# An antibody Fv against a YozE SAM-like fold

The target was a small protein, or protein domain, with a YozE SAM-like fold, from Sphingomonadaceae. Its binding site comprised a short loop bearing an arginine and the adjoining helical surface, where a tryptophan lay among acidic residues.

Target sequence: MMANVADQSTAVDEAFGTWLVKQDGRGGLIGNLATALKADRTFPRAADPEGVRKFMGDRRAGGDDWEALEDAELEWRCY

Starting antibody: VH: QVQLVQSGAEVKKPGASVKVSCKAFGYTFTDYLMHWVRQAPGQGLEWVGWIDPDNGDTNYAQKFQGRVTMTRDTSISTAYMELSRLRSDDTAVYYCARSTSDNFMLDIWGQGTMVTVSS VL: DIQMTQSPSSVSASVGDRVTIACRASESVGYNLNWYQQRPGKAPQLLIYAVTFVESGVPSRFSGSGSGTDFTLTINSLQPEDFATYYCQQSKSGRVTFGGGTKLEIK

Predicted starting complex, target first:
């Protein structure tokens, strides 16, 4: 979908962290990230993208997870 | 304090084998991969491979496939790299280095082991 | 395996200068890119991981940028202790390749 991600932000009433952990069944890099975050009971599910970035940085996340997060944020903003 | 301590320098003749050891201190040995990286005099870094100490799985650089064997002894938190059929261009400092289980950043390195191959 | 090309192979600069070192991958590595510093006679040390994250204890004058295939290490306000060789390293698909290194000499 989406050429203009910002136009869809008003349809998003779900916190990014909450949305992200629900992606665990989809496969790919986003699915892998979601699975790992869902299993970590300290993950801040109410967090916005900045909060998730901080959590992942504090845990020294690898490059595949950062790629997944970038793509996930774009999807969430279009959701 | 987290550290890796390697065995001492080796001098070998062409055709021989060498086995370098790397003992881990200050962390749970089986939680991290152990890499081996070599550096010929005046040259850059060259990845040899890694071993997962938890299960013994290995991954070797293609250049070393068939000549390198990586093993470990978890009871003494020690990893080993054995390189066979040595030739003069195997002369290098051999480093062990660990990576975290989540990515392949080499955050702790051993002091290096000089292996000299000469006739 | 993915080849990593660093440029320049060496650079001379003065204390206080801003230095940039480039690293290019033969195919996309995403964010799977790390930087190391190796001082003469010493083992390498991790500087930056996942392109932009500065390792604990590394001075803030070090920064990384890029994505995909093109990456840069930047040293702002060069200090005498920064005389070293710098390596990039990719780790996509659980395999490791280093760049050829960039030797930084202080004038």

All structures were modelled rather than measured, so every effect on binding should be read as a prediction. Residues are numbered sequentially along each chain, with "heavy" and "light" marking those of the antibody. Each trial modified the best design so far, called the template.

Initially, target Arg60 formed salt bridges with heavy Asp107 and light Glu55, and rested against heavy Met105 and light Tyr49. Heavy Asn103 also engaged the target loop, while light Tyr31, Asn32 and Phe53 met the following helix.

## The junction of loop and helix

The first trial changed light asparagine 32 to histidine, in CDR-L1, and was predicted to be deleterious. The asparagine had hydrogen-bonded to the backbone of target Gly63 and Asp64, and to the Asp64 side chain. With histidine, the complex could not be modelled reliably, possibly because a ring fitted this close approach less well than a compact amide.

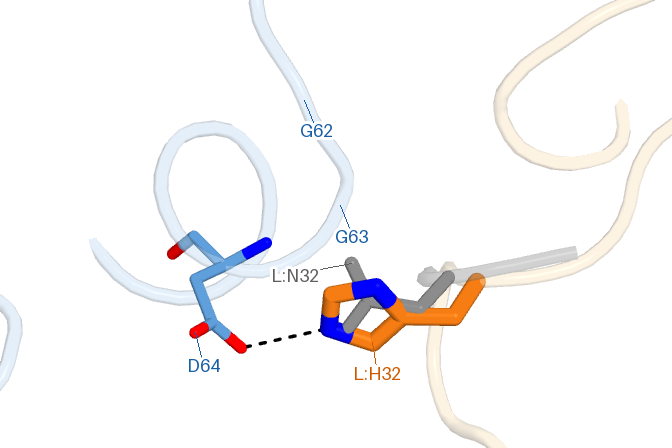
Light asparagine 32 to histidine, with the old side chain gray, the new one orange, and target Gly62, Gly63 and Asp64 blue. Throughout, dashed lines are the polar contacts of just the one model drawn; the text counts only contacts that most of the models share.

In the second trial, heavy asparagine 103 to glycine, in CDR-H3, was predicted to be neutral. A hydrogen bond to the target Arg60 backbone and packing against Gly62 gave way to glancing contact with Gly62 and Gly63. The original contacts apparently contributed little on balance. The template stayed unchanged.

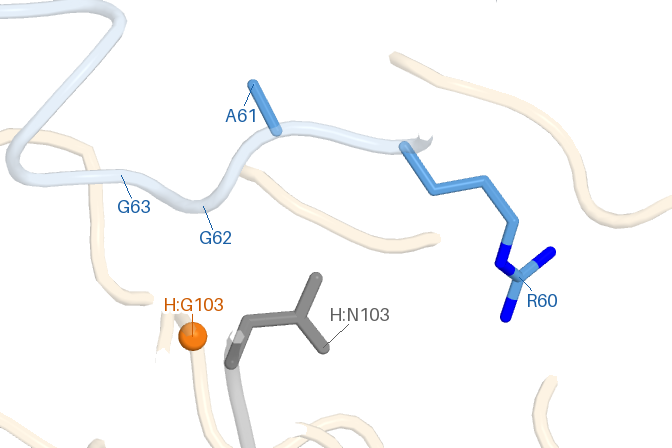
Heavy asparagine 103 to glycine, beside target Arg60 through Gly63.

Light tyrosine 31 to serine, the third trial, brought a large predicted loss. The tyrosine had lain across target Gly63, Trp66, Glu67 and Glu70, hydrogen-bonding to Glu70. The variant had no dependable binding arrangement. Serine retained a hydroxyl but presumably lacked the reach and surface to cover the helix.

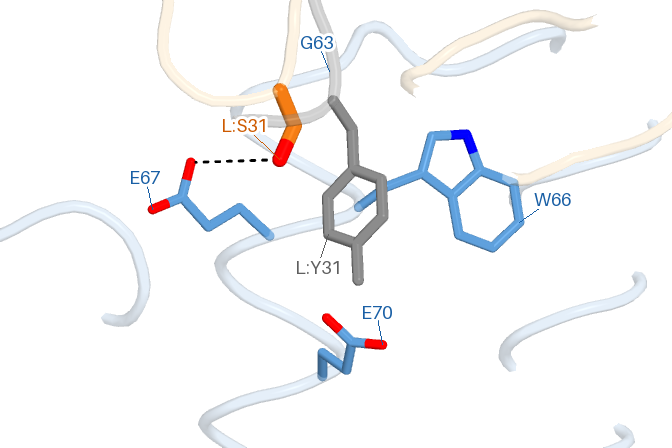
Light tyrosine 31 to serine, with target Gly63, Trp66, Glu67 and Glu70.

## Around target Arg60 and Trp66

The fourth trial combined light glycine 30 to phenylalanine, light tyrosine 49 to phenylalanine and light alanine 50 to tyrosine, and came out far behind in the prediction. Light Gly30 had grazed target Glu67, the framework tyrosine had supported target Arg60, and light Ala50, in CDR-L2, had brushed target Ala61 and Trp66. No convincing complex emerged. The added rings may have crowded the interface, but no single replacement could be blamed.

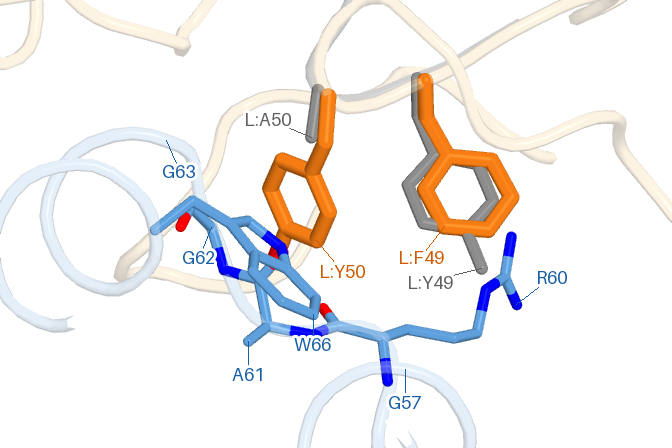
Light alanine 50 to tyrosine and tyrosine 49 to phenylalanine, overlaid on the earlier pose near target Arg60, Ala61 and Trp66.

Heavy aspartate 102 to serine, heavy asparagine 103 to threonine and light phenylalanine 53 to valine were together predicted to be tolerated in the fifth trial, without displacing the template. The serine lost a faint contact with target Gly62. The threonine still lay against Gly62 but lacked the hydrogen bond to the target Arg60 backbone. In CDR-L2, the valine kept contact with target Trp66, and light Ala50 now settled against that ring too, perhaps offsetting the smaller side chain.

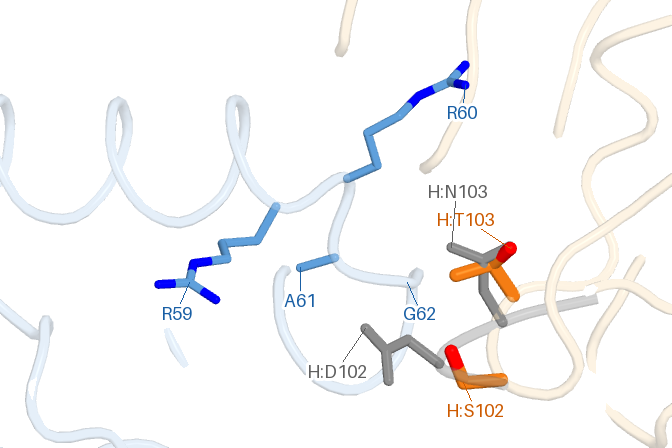
Heavy asparagine 103 to threonine and aspartate 102 to serine, beside target Arg59 through Gly62.

The sixth trial, heavy aspartate 102 to isoleucine, was predicted to be severely damaging. The aspartate had only skimmed target Gly62, yet the variant could not be placed with confidence. That faint contact did not explain the result. Since serine had been tolerated in combination, isoleucine's branched, nonpolar bulk seemed a likelier cause than the missing charge.

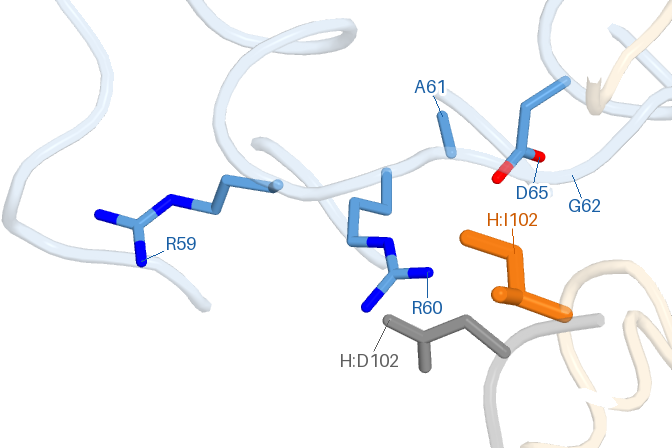
Heavy aspartate 102 to isoleucine, overlaid on the earlier pose near target Arg59 through Gly62 and Asp65.

## The margins of the interface

In the seventh trial, light glycine 30 to arginine was predicted to boost binding greatly. Where glycine had scarcely reached target Glu67, arginine lay against it and formed salt bridges with Glu67, Glu70 and Asp71. Light Lys92 also gained a salt bridge to target Glu67. A long, positive side chain appeared well suited to carboxylates clustered on neighbouring helical turns. This variant became the template.

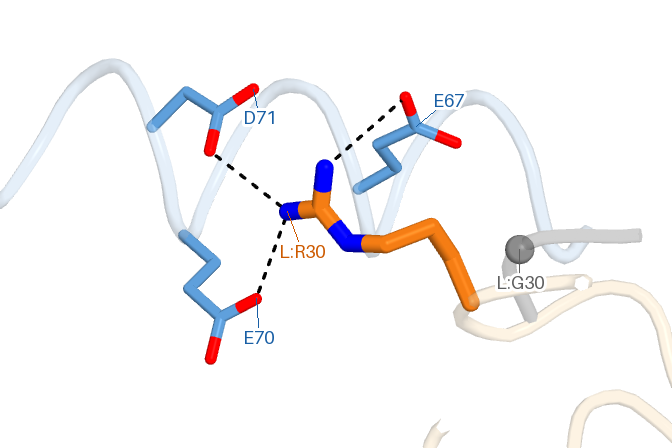
Light glycine 30 to arginine, with target Glu67, Glu70 and Asp71.

Heavy aspartate 54 to glutamate, in CDR-H2, made no appreciable difference to the prediction in the eighth trial. Neither side chain held a steady contact with the target, and the template was retained.

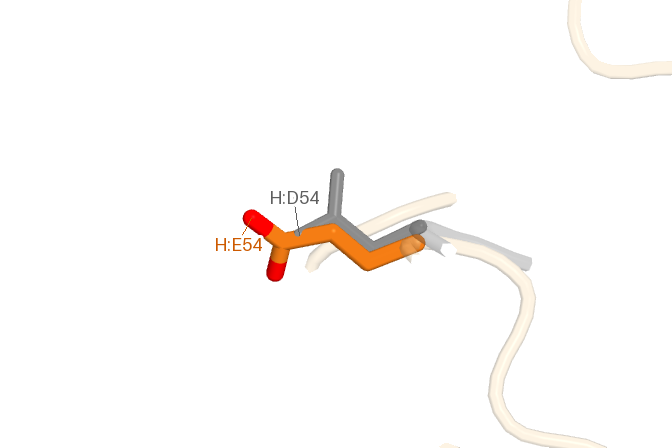
Heavy aspartate 54 to glutamate, with no target residue near enough to draw.

The ninth trial changed heavy methionine 105 to threonine, for a large predicted loss. In this template, the methionine made only marginal contact with target Arg60, Ala61 and Gly62, too little to explain why the variant yielded no reliable complex. Methionine may have supported the shape of CDR-H3 in a way that short, branched threonine could not.

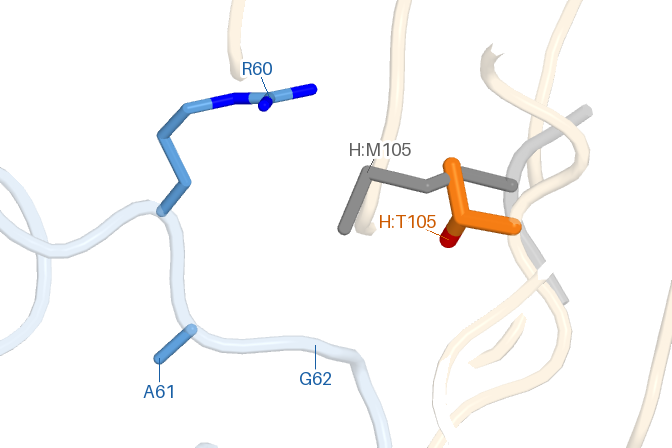
Heavy methionine 105 to threonine, beside target Arg60, Ala61 and Gly62.

The tenth trial joined heavy aspartate 54 to glutamate, heavy phenylalanine 104 to aspartate and light serine 93 to asparagine, and came out ahead in the prediction. None of the original residues had steadily touched the target, nor did the new heavy Glu54 or light Asn93, in CDR-L3. Heavy Asp104 approached the like charge of target Asp64, and heavy Asn103 lost its contact with target Gly62. These changes did not account for the gain. Only the glutamate had been tried alone, with a neutral result, so credit could not be assigned. All three replacements entered the template.

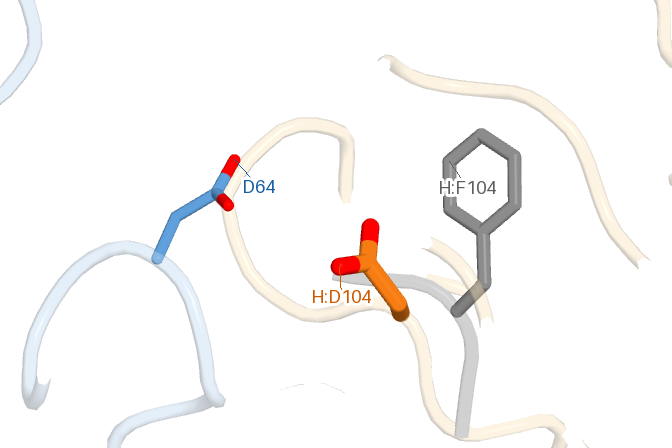
Heavy phenylalanine 104 to aspartate, near target Asp64.

## CDR-L1 and CDR-H3 along the helix

Heavy asparagine 103 to tryptophan, light tyrosine 31 to arginine and light lysine 92 to asparagine, the eleventh trial, were predicted to diminish binding sharply. Heavy Asn103 had no stable contact to lose, but light Tyr31 had covered the helix and light Lys92 had paired with target Glu67. The variant's placement was uncertain. Loss of the tyrosine ring would fit the earlier serine result, although the other replacements could also have contributed.

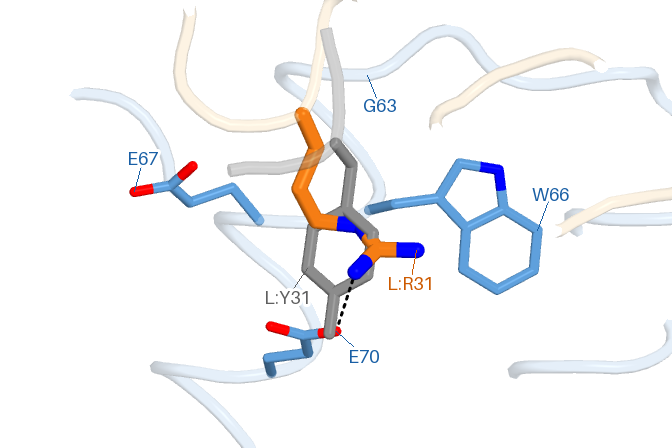
Light tyrosine 31 to arginine, with target Gly63, Trp66, Glu67 and Glu70.

In the twelfth trial, light asparagine 32 to leucine was predicted to be strongly deleterious. Asparagine had rested on target Gly63 and hydrogen-bonded to the backbone and side chain of Asp64. Leucine's side chain, though similar in size, could form no such bonds, which may explain why no trustworthy complex was found.

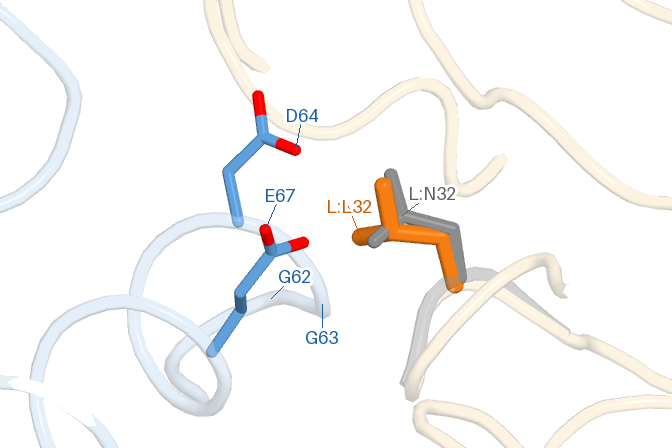
Light asparagine 32 to leucine, overlaid on the earlier pose near target Gly62, Gly63, Asp64 and Glu67.

The thirteenth trial made light asparagine 32 to histidine in the current template, and came out behind in the prediction. Histidine contacted target Gly63 and Asp64 and hydrogen-bonded to Asp64 and Glu67, but the bond to the Asp64 backbone disappeared. Together with the leucine result, this suggested that polarity helped, while asparagine's particular fit to the backbone mattered as well.

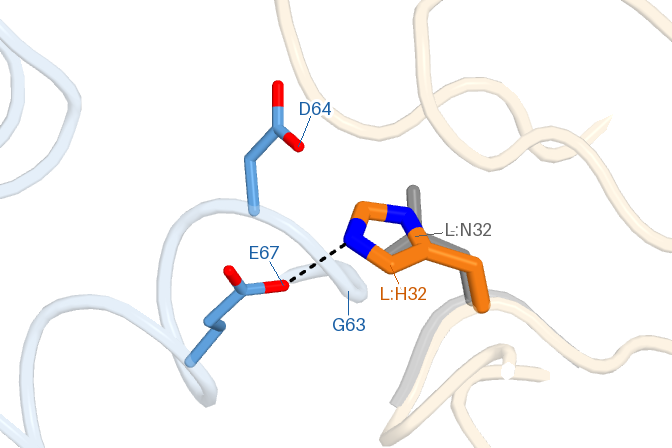
Light asparagine 32 to histidine, with target Gly63, Asp64 and Glu67.

Heavy asparagine 103 to glutamate was predicted to be neutral in the fourteenth trial and was not adopted. Unlike the disengaged asparagine, glutamate lay against target Gly62 and hydrogen-bonded to the backbone of Gly63 and Asp64. It also approached target Asp64 and Asp65, whose repulsion may have cancelled the benefit.

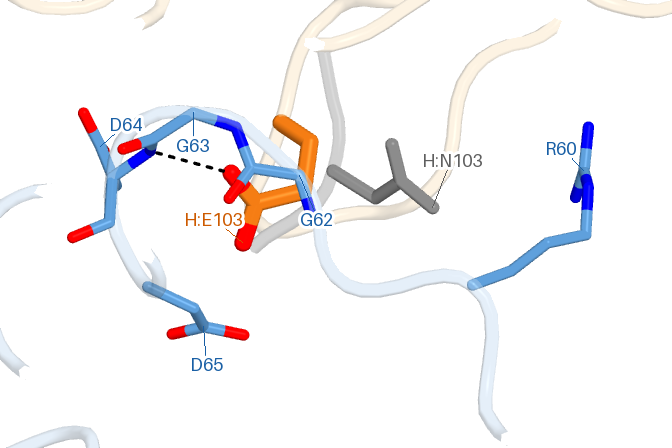
Heavy asparagine 103 to glutamate, beside target Arg60 and Gly62 through Asp65.

With light arginine 30 to histidine, the fifteenth trial produced a large predicted loss. Histidine still rested against target Glu67, but the salt bridges to Glu67, Glu70 and Asp71 were gone. Histidine being shorter and mostly uncharged, the comparison pointed to charge and reach as arginine's contribution.

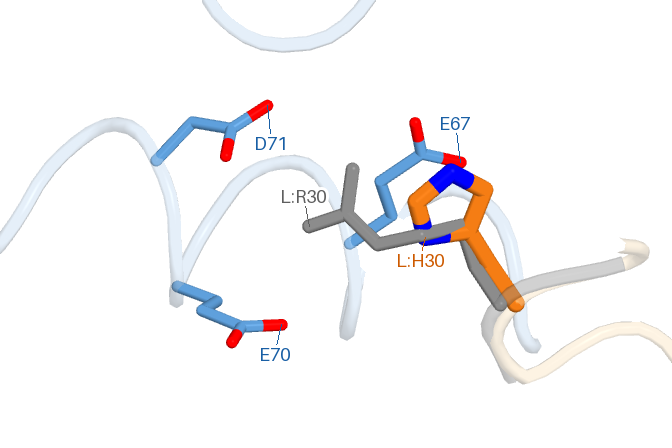
Light arginine 30 to histidine, with target Glu67, Glu70 and Asp71.

The sixteenth trial, heavy asparagine 103 to glycine, was predicted to be advantageous and was carried forward. Neither residue steadily touched the target, and heavy Asp102 now lay near the like charge of target Asp64, so contacts offered no explanation. Since the same replacement had earlier been neutral, glycine's flexibility may have become useful only in the altered loop, next to heavy Asp104.

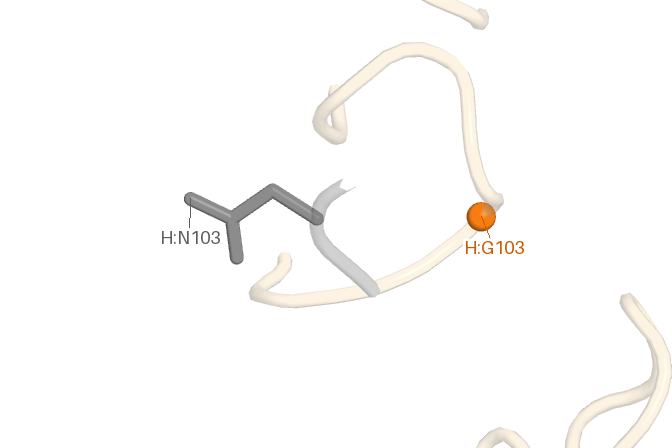
Heavy asparagine 103 to glycine, with the old binder overlaid on the new pose and no target residue near enough to draw.

## The interface as a whole

This last template was the best design, far ahead of the start in the prediction. It carried light Arg30 and Asn93 with heavy Glu54, Gly103 and Asp104. In its confidently modelled interface, heavy Asp104 hydrogen-bonded to the backbone of target Gly63.

Final antibody: VH: QVQLVQSGAEVKKPGASVKVSCKAFGYTFTDYLMHWVRQAPGQGLEWVGWIDPENGDTNYAQKFQGRVTMTRDTSISTAYMELSRLRSDDTAVYYCARSTSDGDMLDIWGQGTMVTVSS VL: DIQMTQSPSSVSASVGDRVTIACRASESVRYNLNWYQQRPGKAPQLLIYAVTFVESGVPSRFSGSGSGTDFTLTINSLQPEDFATYYCQQSKNGRVTFGGGTKLEIK

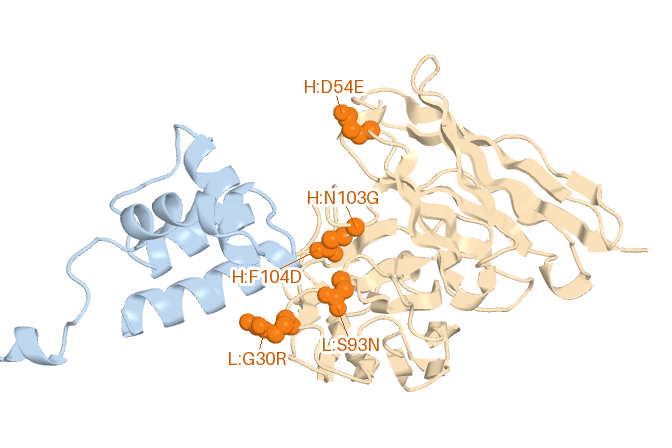
The final complex, with the target pale blue, the antibody pale orange and side chains differing from the start as orange spheres.

The predictions favored an interface built on CDR-L1: a long positive side chain at light 30 for target Glu67, Glu70 and Asp71, a tyrosine at light 31 across the helix, and a compact amide at light 32 for target Asp64. Light Lys92 added a salt bridge to target Glu67. Heavy Asp107, light Glu55 and light Tyr49 surrounded target Arg60, although none of these supporting residues was tested alone. Target Trp66 accepted phenylalanine at light 53 or, in a combined trial, valine.

In heavy CDR-H3, the predictions favored methionine at 105 and, in the final setting, glycine at the otherwise permissive 103. They argued against isoleucine at heavy 102, added aromatic bulk at light 30 and 50 together, and giving up the charge, ring or backbone hydrogen bonding supplied by light 30, 31 and 32.